The target is an XRE-family helix-turn-helix domain from a DNA-binding transcriptional regulator of Staphylococcaceae.

Target sequence: MESFSNSKLKSNLSIILYHFRIEYNLTRKAMASILSISLNALTSIENGKSTPTLETLYKYALNFDTTISKIIERAENYE

Starting antibody Fv, with each chain numbered sequentially: VH: QVQLQESGAEVMKPGASVKISCKATGYTFLDLSMEWMKQRPGGGLEYIGEIITILGTAYYNEKFKGKATFTADTSSNTAYMQLSSLTSEDSAVYYCARLASGGYYWGQGTTLTVSS VL: DIELTQSPATLSVTPGDSVSLSCRASQSVWRDLHWYQQKSHEPPRLLIKYISIRESGIPSRFSGSGSGTDFTLSINSVETEDFGMYFCGQDYGVNVTFGGGTKLEIK

Here is the predicted structure of the unmutated complex.
Amino acid sequence: MESFSNSKLKSNLSIILYHFRIEYNLTRKAMASILSISLNALTSIENGKSTPTLETLYKYALNFDTTISKIIERAENYE
Amino acid sequence: QVQLQESGAEVMKPGASVKISCKATGYTFLDLSMEWMKQRPGGGLEYIGEIITILGTAYYNEKFKGKATFTADTSSNTAYMQLSSLTSEDSAVYYCARLASGGYYWGQGTTLTVSS
Amino acid sequence: DIELTQSPATLSVTPGDSVSLSCRASQSVWRDLHWYQQKSHEPPRLLIKYISIRESGIPSRFSGSGSGTDFTLSINSVETEDFGMYFCGQDYGVNVTFGGGTKLEIK
């Protein structure tokens, strides 16, 4: 098992959350509106420049009927 | 897959308003945003904005604020764009477009001609 | 707004020739650069998404490459059905923007 780093977790989260949006066929503007975050914040999360806060992950979980734990599990297990 | 059917061509006089419709069919309409594009003679493409249909909120490119107004009727799966105070500069083909898993799928276009 | 500059404006070629179309962005668009084909009296058609991924049903003679700000659409051995307009478009920025287009025409 490779060592799991903060950098790897951030990269995997960006990919997982990007796919959440694409699966629902939403623009970044639409997703940012649904999540009540700025477009710049969403863009930075999806391109891997920033790590989402717990509050942001909760907004994803709430709006897409999932949990923070499920999101993190997918990010930790992403290949 | 999403299919986009726009209303027919329009010939309008300056100062009038027009409402273009875009009916969407497909498996994901409930979460759709709908984008609108303008193509003038000569081929240039411009983004007008989008409506987030589930929220009923719209974003407008600054160039089109006051010109375009977006609405949607989720019961009929139809998005609308109203163009107000028409001038000859508004003569163009107008497309609705839907984000795919990368880039856009486009409706067939609505030709608007504004002439005296 | 992120400006996309396409060159050349027109390519005149004979069927069988190979060509490259350029698209340059005024700032990075990351991976969110897509290519569209538009034939006369038709809406744009998605060809290449995310720089280099062919849309379903697009012939393998079309390919895309590039990164950041410099992108290329390549057509290997142009066929008569390929003549028309080609646009790059980006949806990374606040406003979606398109290049001015490259017209591919028969010599």
């Amino acid at each position: 098992m490779e060592s799991f780093s903060n950098s790897k977790l951030k990269s995997n989260l960006s990919i997982i959350l990007y796919h959440f949006r694409i699966e629902y066929n939403l623009t970044r503007k639409a997703m940012a509106s649904i999540l009540s975050i700025s477009l710049n914040a969403l863009t930075s999360i999806e391109n891997g420049k920033s790590t989402p806060t717990l509050e942001t992950l909760y907004k994803y979980a709430l709006n897409f009927d999932t949990t923070i734990s499920k999101i993190i599990e997918r990010a930790e297990n992403y290949e | 897959q999403v299919q986009l059917q726009e209303s027919g061509a329009e010939v309008m006089k300056p100062g009038a308003s027009v409402k273009i419709s875009c009916k969407a069919t497909g498996y994901t309409f409930l979460d759709l945003s709908m984008e609108w594009m303008k193509q003038r003679p000569g081929g240039g493409l411009e983004y007008i904005g989008e409506i987030i249909t589930i929220l009923g909120t719209a974003y407008y490119n600054e160039k089109f604020k006051g010109k375009a107004t977006f609405t949607a009727d989720t019961s009929s799966n139809t998005a609308y764009m109203q163009l107000s105070s028409l001038t000859s500069e508004d003569s163009a083909v107008y497309y609705c477009a839907r984000l795919a898993s990368g880039g856009y799928y486009w409706g067939q276009g609505t030709t608007l001609t504004v002439s005296s | 707004d992120i400006e996309l500059t396409q060159s050349p404006a027109t390519l005149s070629v004979t069927p069988g020739d190979s060509v490259s179309l350029s698209c340059r962005a005024s700032q990075s668009v990351w991976r969110d650069l897509h290519w569209y084909q538009q034939k006369s009296h038709e809406p744009p058609r998605l060809l290449i998404k995310y720089i280099s991924i062919r849309e379903s049903g697009i012939p393998s003679r079309f390919s895309g490459s590039g990164s950041g700000t410099d992108f290329t659409l390549s057509i290997n051995s142009v066929e008569t059905e390929d003549f028309g307009m080609y646009f790059c478009g980006q949806d990374y920025g606040v406003n979606v923007t398109f290049g001015g287009g490259t017209k591919l025409e028969i010599k």

All structures and binding changes here come from computational modelling, and none is measured.

## Design 1: light-chain V94E

The starting antibody is the first template, the best design so far. Its light-chain V94, in CDR-L3, rests against target L39 and makes a backbone hydrogen bond to target K29. Does V94E favour binding or disfavour it?

Prediction: It favours binding, and V94E enters the template.

E94 keeps both contacts, while light-chain Y92 loses a backbone hydrogen bond to target R28. A negative charge may suit the surroundings of K29, though no new salt bridge appears.

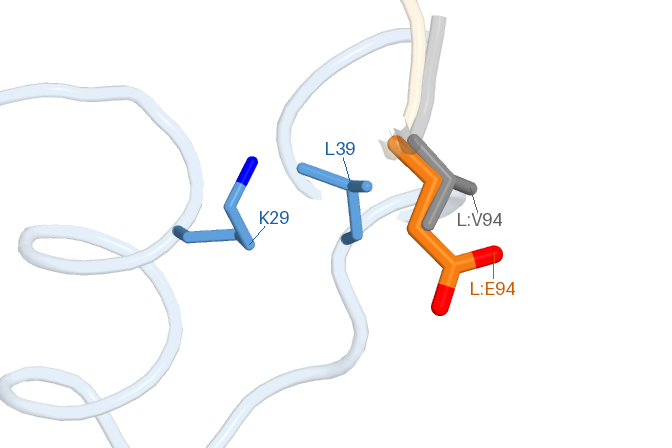
Light-chain V94E beside target K29 and L39, with the old side chain gray, the new one orange and target residues blue. Each close-up shows one of several predicted models, with close polar atoms joined by dashes; the text follows the consensus of the predictions, so the two can differ.

## Design 2: heavy-chain L99D + light-chain W30S

Heavy-chain L99, in CDR-H3, lies against target T27, and light-chain W30, in CDR-L1, covers target Y18, E46 and N47. Would this variant bind more weakly or more strongly than the template?

Prediction: Much more weakly, most likely.

No reliable bound arrangement emerges. Stripping away the broad indole ring or burying a charge at position 99 could each be responsible.

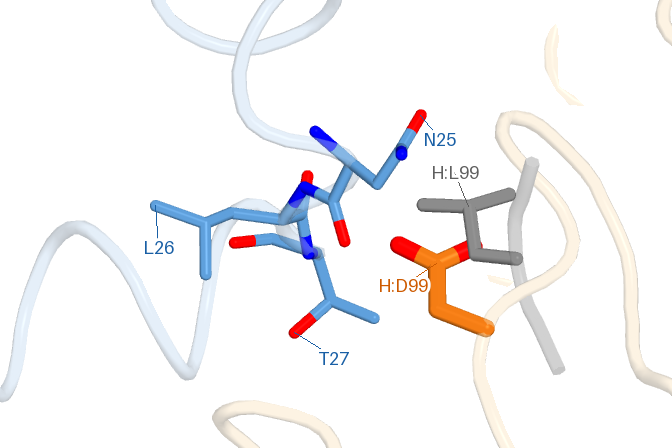
Heavy-chain L99D with target N25, L26 and T27.

## Design 3: heavy-chain S101G

Heavy-chain S101, in CDR-H3, hydrogen-bonds through its backbone to target N25. True or false: S101G costs some binding?

Prediction: False; binding is retained, and the template stays.

Glycine makes the same backbone bond, which probably explains the tolerance. Heavy-chain E35 gains contact with target T27, and light-chain Y92 trades packing against target R28 for a backbone hydrogen bond.

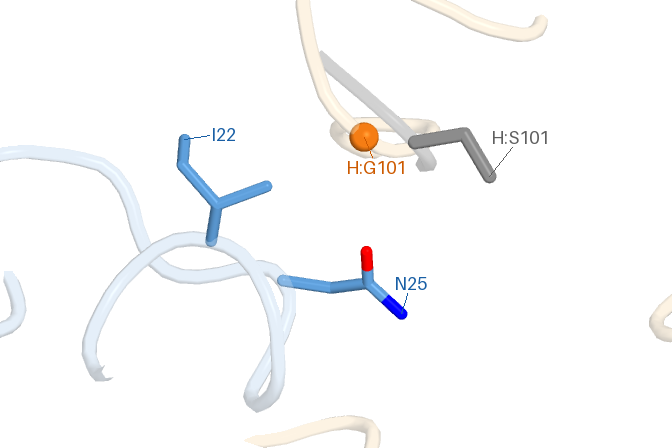
Heavy-chain S101G with target I22 and N25.

## Design 4: light-chain D32N

Light-chain D32, in CDR-L1, forms a salt bridge with target R28 and a hydrogen bond with target Y18. Would ordering D32N give you a better binder?

Prediction: No, a far worse one.

The complex can no longer be modelled with confidence. Asparagine is nearly the same size as aspartate but neutral, which suggests that the charge facing R28 is crucial.

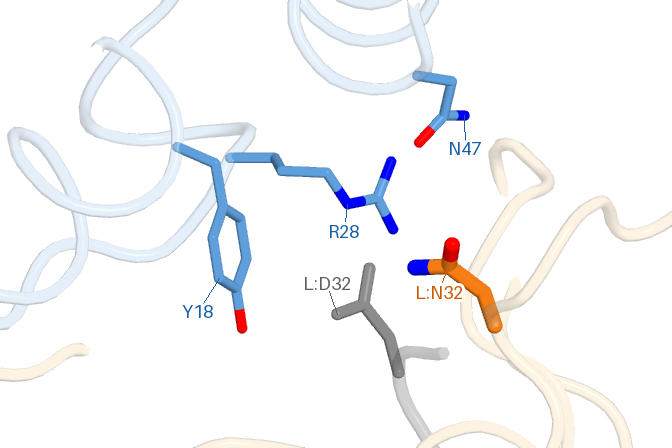
Light-chain D32N with target Y18, R28 and N47.

## Design 5: light-chain Y50L

Light-chain Y50, in CDR-L2, leans on target Y18. What does Y50L do to target engagement?

Prediction: Probably nothing, so Y50 stays.

Leucine only grazes Y18. At target N25, heavy-chain L99 gains a contact while heavy-chain S101 loses its backbone bond. An aromatic ring seems dispensable at position 50.

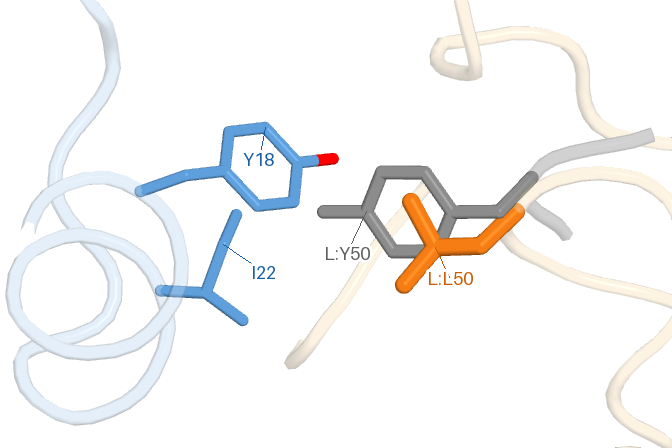
Light-chain Y50L with target Y18 and I22.

## Design 6: heavy-chain L99V + light-chain R31L

Heavy-chain L99 contacts target T27, while light-chain R31, in CDR-L1, only brushes target Y18. Does L99V + R31L favour binding or disfavour it?

Prediction: It favours binding, and both mutations join the template.

V99 lies along the target loop of N25, L26 and T27. L31 remains at the fringe of Y18, and light-chain Y92 stops packing against target R28. A closer fit to the loop may help, as may removing a positive charge near R28, but neither mutation is tested alone.

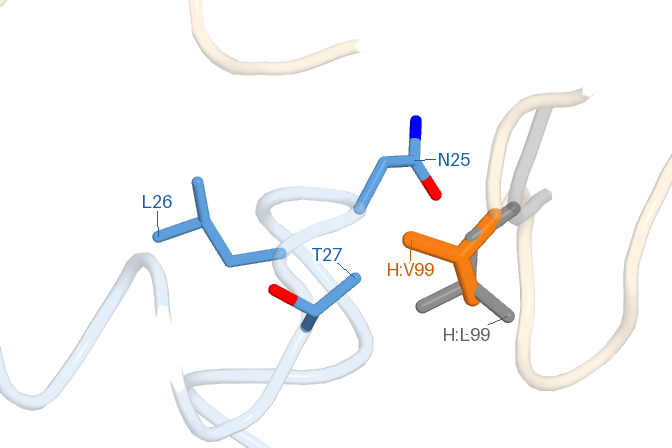
Heavy-chain L99V with target N25, L26 and T27.

## Design 7: light-chain D32Y

Light-chain D32 still bonds to target Y18 and pairs with target R28. Would D32Y bind more weakly or more strongly than the template?

Prediction: Far more weakly, most likely.

Tyrosine lies against R28 but makes neither the salt bridge nor the hydrogen bond. Light-chain W30 loses contact with target Y18 and E46, and heavy-chain S101 loses its backbone bond to target N25. Bulk apparently cannot replace the charge, and may displace its neighbours.

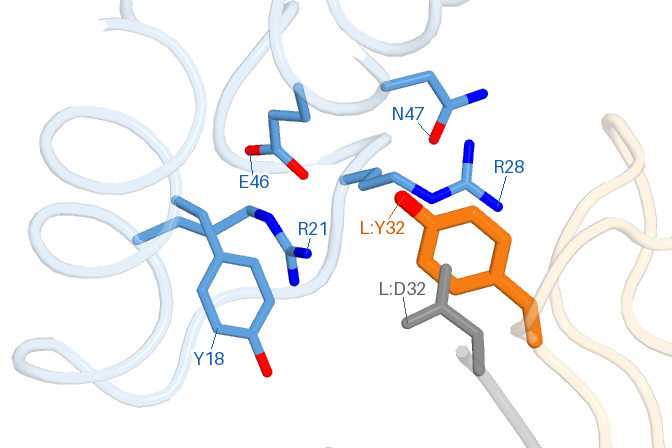
Light-chain D32Y with target Y18, R21, R28, E46 and N47.

## Design 8: heavy-chain I54S

Heavy-chain I54, in CDR-H2, has no consistent contact with the target. True or false: I54S costs some binding?

Prediction: False; binding holds, and the template is unchanged.

Serine makes no lasting contact either, so this position probably contributes little to the interface.

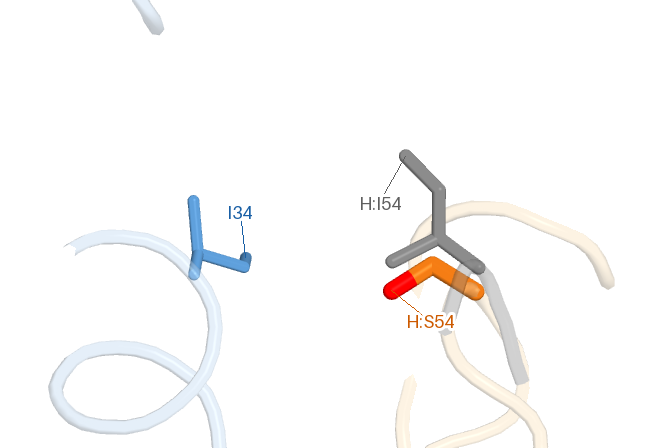
Heavy-chain I54S with target I34.

## Design 9: heavy-chain V99F

Heavy-chain V99 sits along target N25, L26 and T27. Would ordering V99F get you a better binder?

Prediction: No, an equivalent one, so V99 stays.

Phenylalanine covers the same loop residues. Heavy-chain A100 gains contact with N25, while light-chain W30 loses target E46. The site seems to have room for a ring without rewarding it.

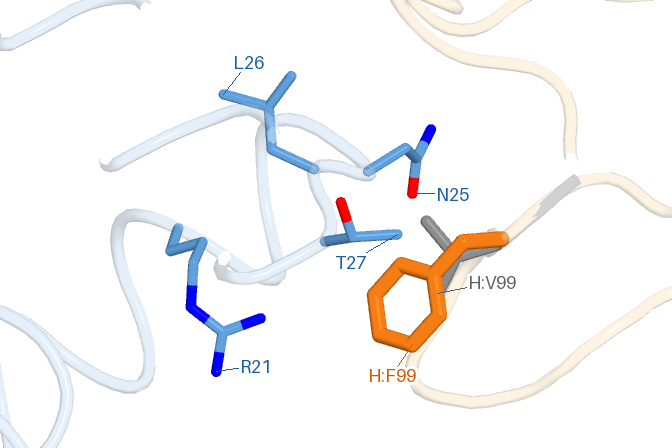
Heavy-chain V99F with target R21, N25, L26 and T27.

## Design 10: light-chain Y50M

In the current template, light-chain Y50 touches both Y18 and I22 on a target helix. How does Y50M affect engagement?

Prediction: It probably strengthens it, and Y50M is carried forward.

Methionine keeps both contacts, and heavy-chain S101 adds a hydrogen bond to target N25. A flexible, unbranched side chain may fit this hydrophobic patch better than tyrosine or the leucine tried on an earlier template.

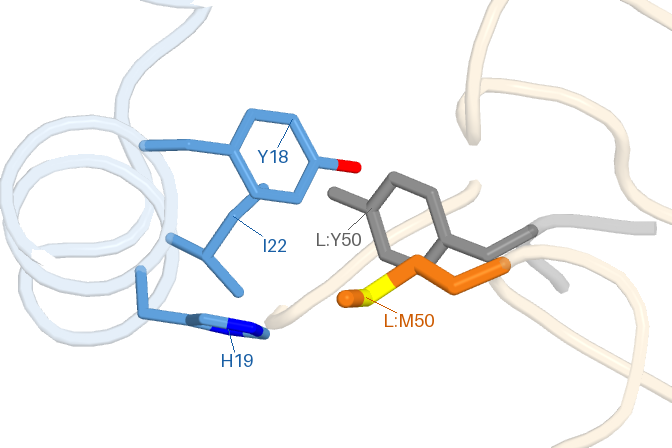
Light-chain Y50M with target Y18, H19 and I22.

## Design 11: light-chain L31I + D32T

Light-chain L31 and D32 now both rest against target Y18, and D32 keeps its hydrogen bond there and its salt bridge to target R28. Does L31I + D32T favour binding or disfavour it?

Prediction: It strongly disfavours binding.

I31 has no stable contact, T32 scarcely reaches R28, and heavy-chain Y47 loses its hydrogen bond to target K29. Given D32N and D32Y, the missing charge is the likeliest cause, although L31I may contribute.

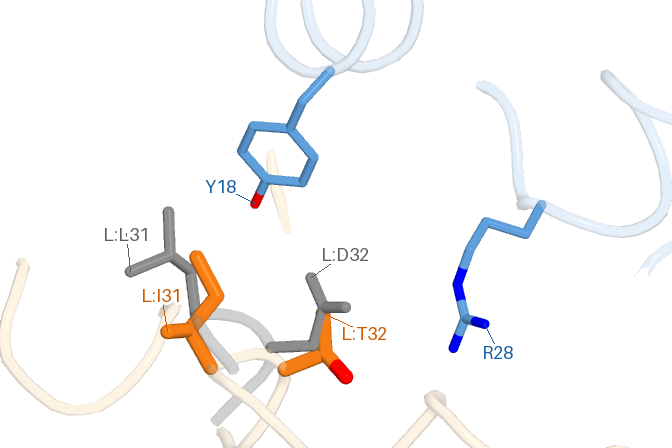
Light-chain L31I + D32T with target Y18 and R28.

## Design 12: heavy-chain L55H + G102F

Heavy-chain L55, in CDR-H2, contacts target S33, and heavy-chain G102, in CDR-H3, just skims target I22. Would L55H + G102F bind more weakly or more strongly than the template?

Prediction: Much more weakly, most likely.

The antibody docks differently, with H55 grazing target S36 and F102 finding no regular partner. A ring in place of glycine may crowd or reshape CDR-H3, but histidine's share of the loss is unknown.

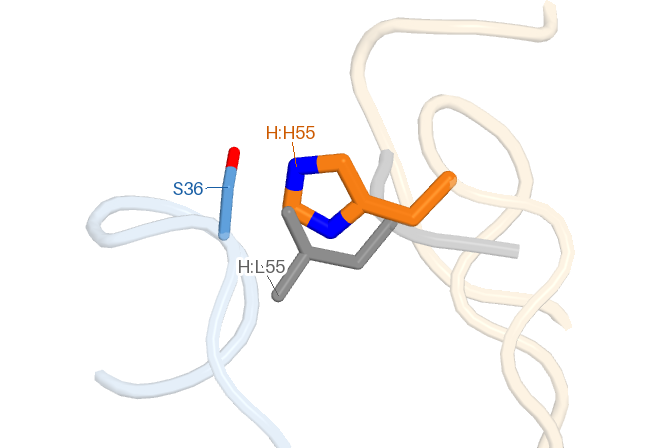
Heavy-chain L55H with target S36, the old binder overlaid on the new pose.

## Design 13: heavy-chain V99S + A100I

Heavy-chain V99 spans target N25, L26 and T27, while its neighbour A100 hardly meets N25. True or false: V99S + A100I costs some binding?

Prediction: False; binding is about the same, and the template stands.

S99 only brushes N25 and T27, but I100 settles against N25. Heavy-chain L55 loses target S33. Added packing at position 100 may offset what position 99 gives up.

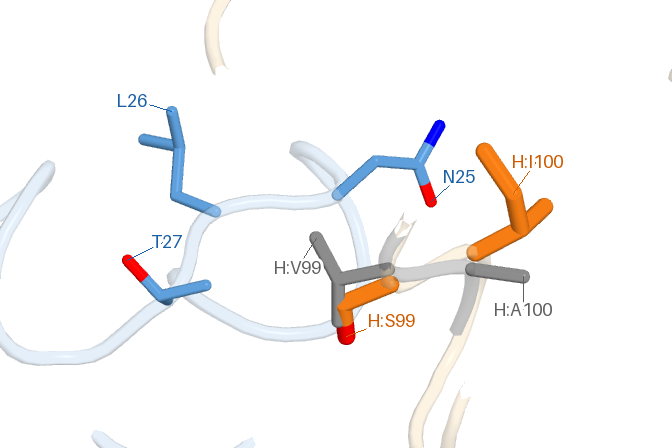
Heavy-chain V99S + A100I with target N25, L26 and T27.

## Design 14: heavy-chain V99F

Heavy-chain V99 lines the target's N25 to T27 loop, now in a template carrying light-chain M50. Would ordering V99F on this background give you a better binder?

Prediction: No, an equivalent one again, and V99 is kept.

F99 holds the loop and also reaches target I22, but heavy-chain S101 loses a hydrogen bond to N25. The two changes may cancel.

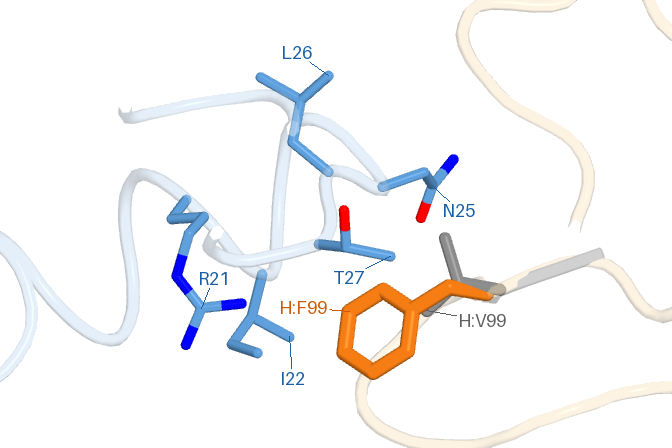
Heavy-chain V99F with target R21, I22, N25, L26 and T27.

## Design 15: heavy-chain I52F + A100D

Heavy-chain I52, in CDR-H2, rests on target K29 and A30, and heavy-chain A100 sits at the edge of target N25. What does I52F + A100D do to engagement?

Prediction: It probably weakens it, so neither mutation is kept.

F52 and D100 keep their predecessors' contacts, but heavy-chain V99 loses target L26. The extra bulk or the unpaired charge may shift the loop fit, though the contacts do not settle which.

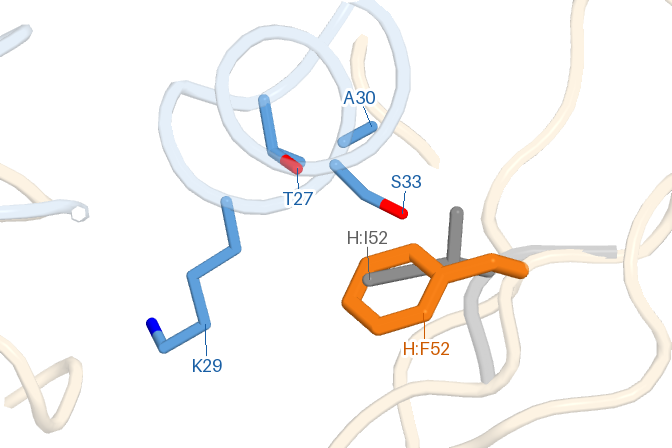
Heavy-chain I52F with target T27, K29, A30 and S33.

## The resulting antibody

The best overall is design 10, which carries heavy-chain L99V and light-chain R31L + Y50M + V94E. It has a confidently modelled interface and is predicted to bind far better than the starting antibody.

Final sequence: VH: QVQLQESGAEVMKPGASVKISCKATGYTFLDLSMEWMKQRPGGGLEYIGEIITILGTAYYNEKFKGKATFTADTSSNTAYMQLSSLTSEDSAVYYCARVASGGYYWGQGTTLTVSS VL: DIELTQSPATLSVTPGDSVSLSCRASQSVWLDLHWYQQKSHEPPRLLIKMISIRESGIPSRFSGSGSGTDFTLSINSVETEDFGMYFCGQDYGENVTFGGGTKLEIK

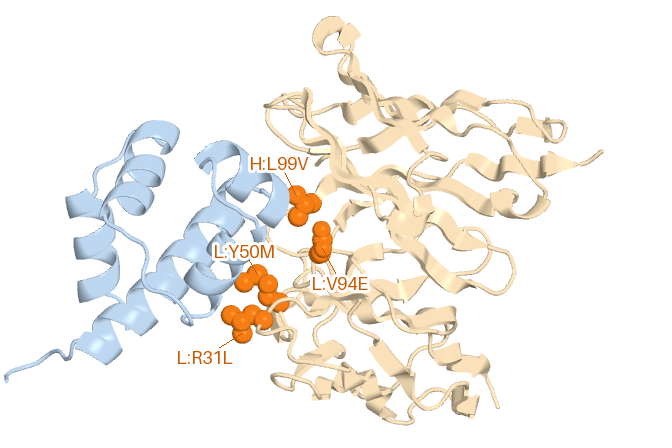
The final complex, with the target pale blue, the binder pale orange and side chains that differ from the start as orange spheres.

## What this target wants

Above all, the predictions favour aspartate at light-chain 32, pairing with target R28 and hydrogen-bonding to target Y18. Around it they favour hydrophobic cover: light-chain M50 against target Y18 and I22, with L31 and W30 also on Y18. W30 extends to target E46 and N47, though its importance is never isolated.

Along target K29, the favoured design places light-chain E94 and heavy-chain Y47, E50, I52 and Y59, while light-chain Y92 meets target T43 and N47. Against the target's N25 to T27 loop, an uncharged residue suits heavy-chain 99, with valine sufficient and phenylalanine no better. Heavy-chain 54 tolerates serine, and 101 tolerates glycine.

The predictions argue most clearly against removing the charge at light-chain 32. They also disfavour heavy-chain L99D + light-chain W30S, heavy-chain L55H + G102F and, less sharply, heavy-chain I52F + A100D, although in each pair either mutation could be the cause.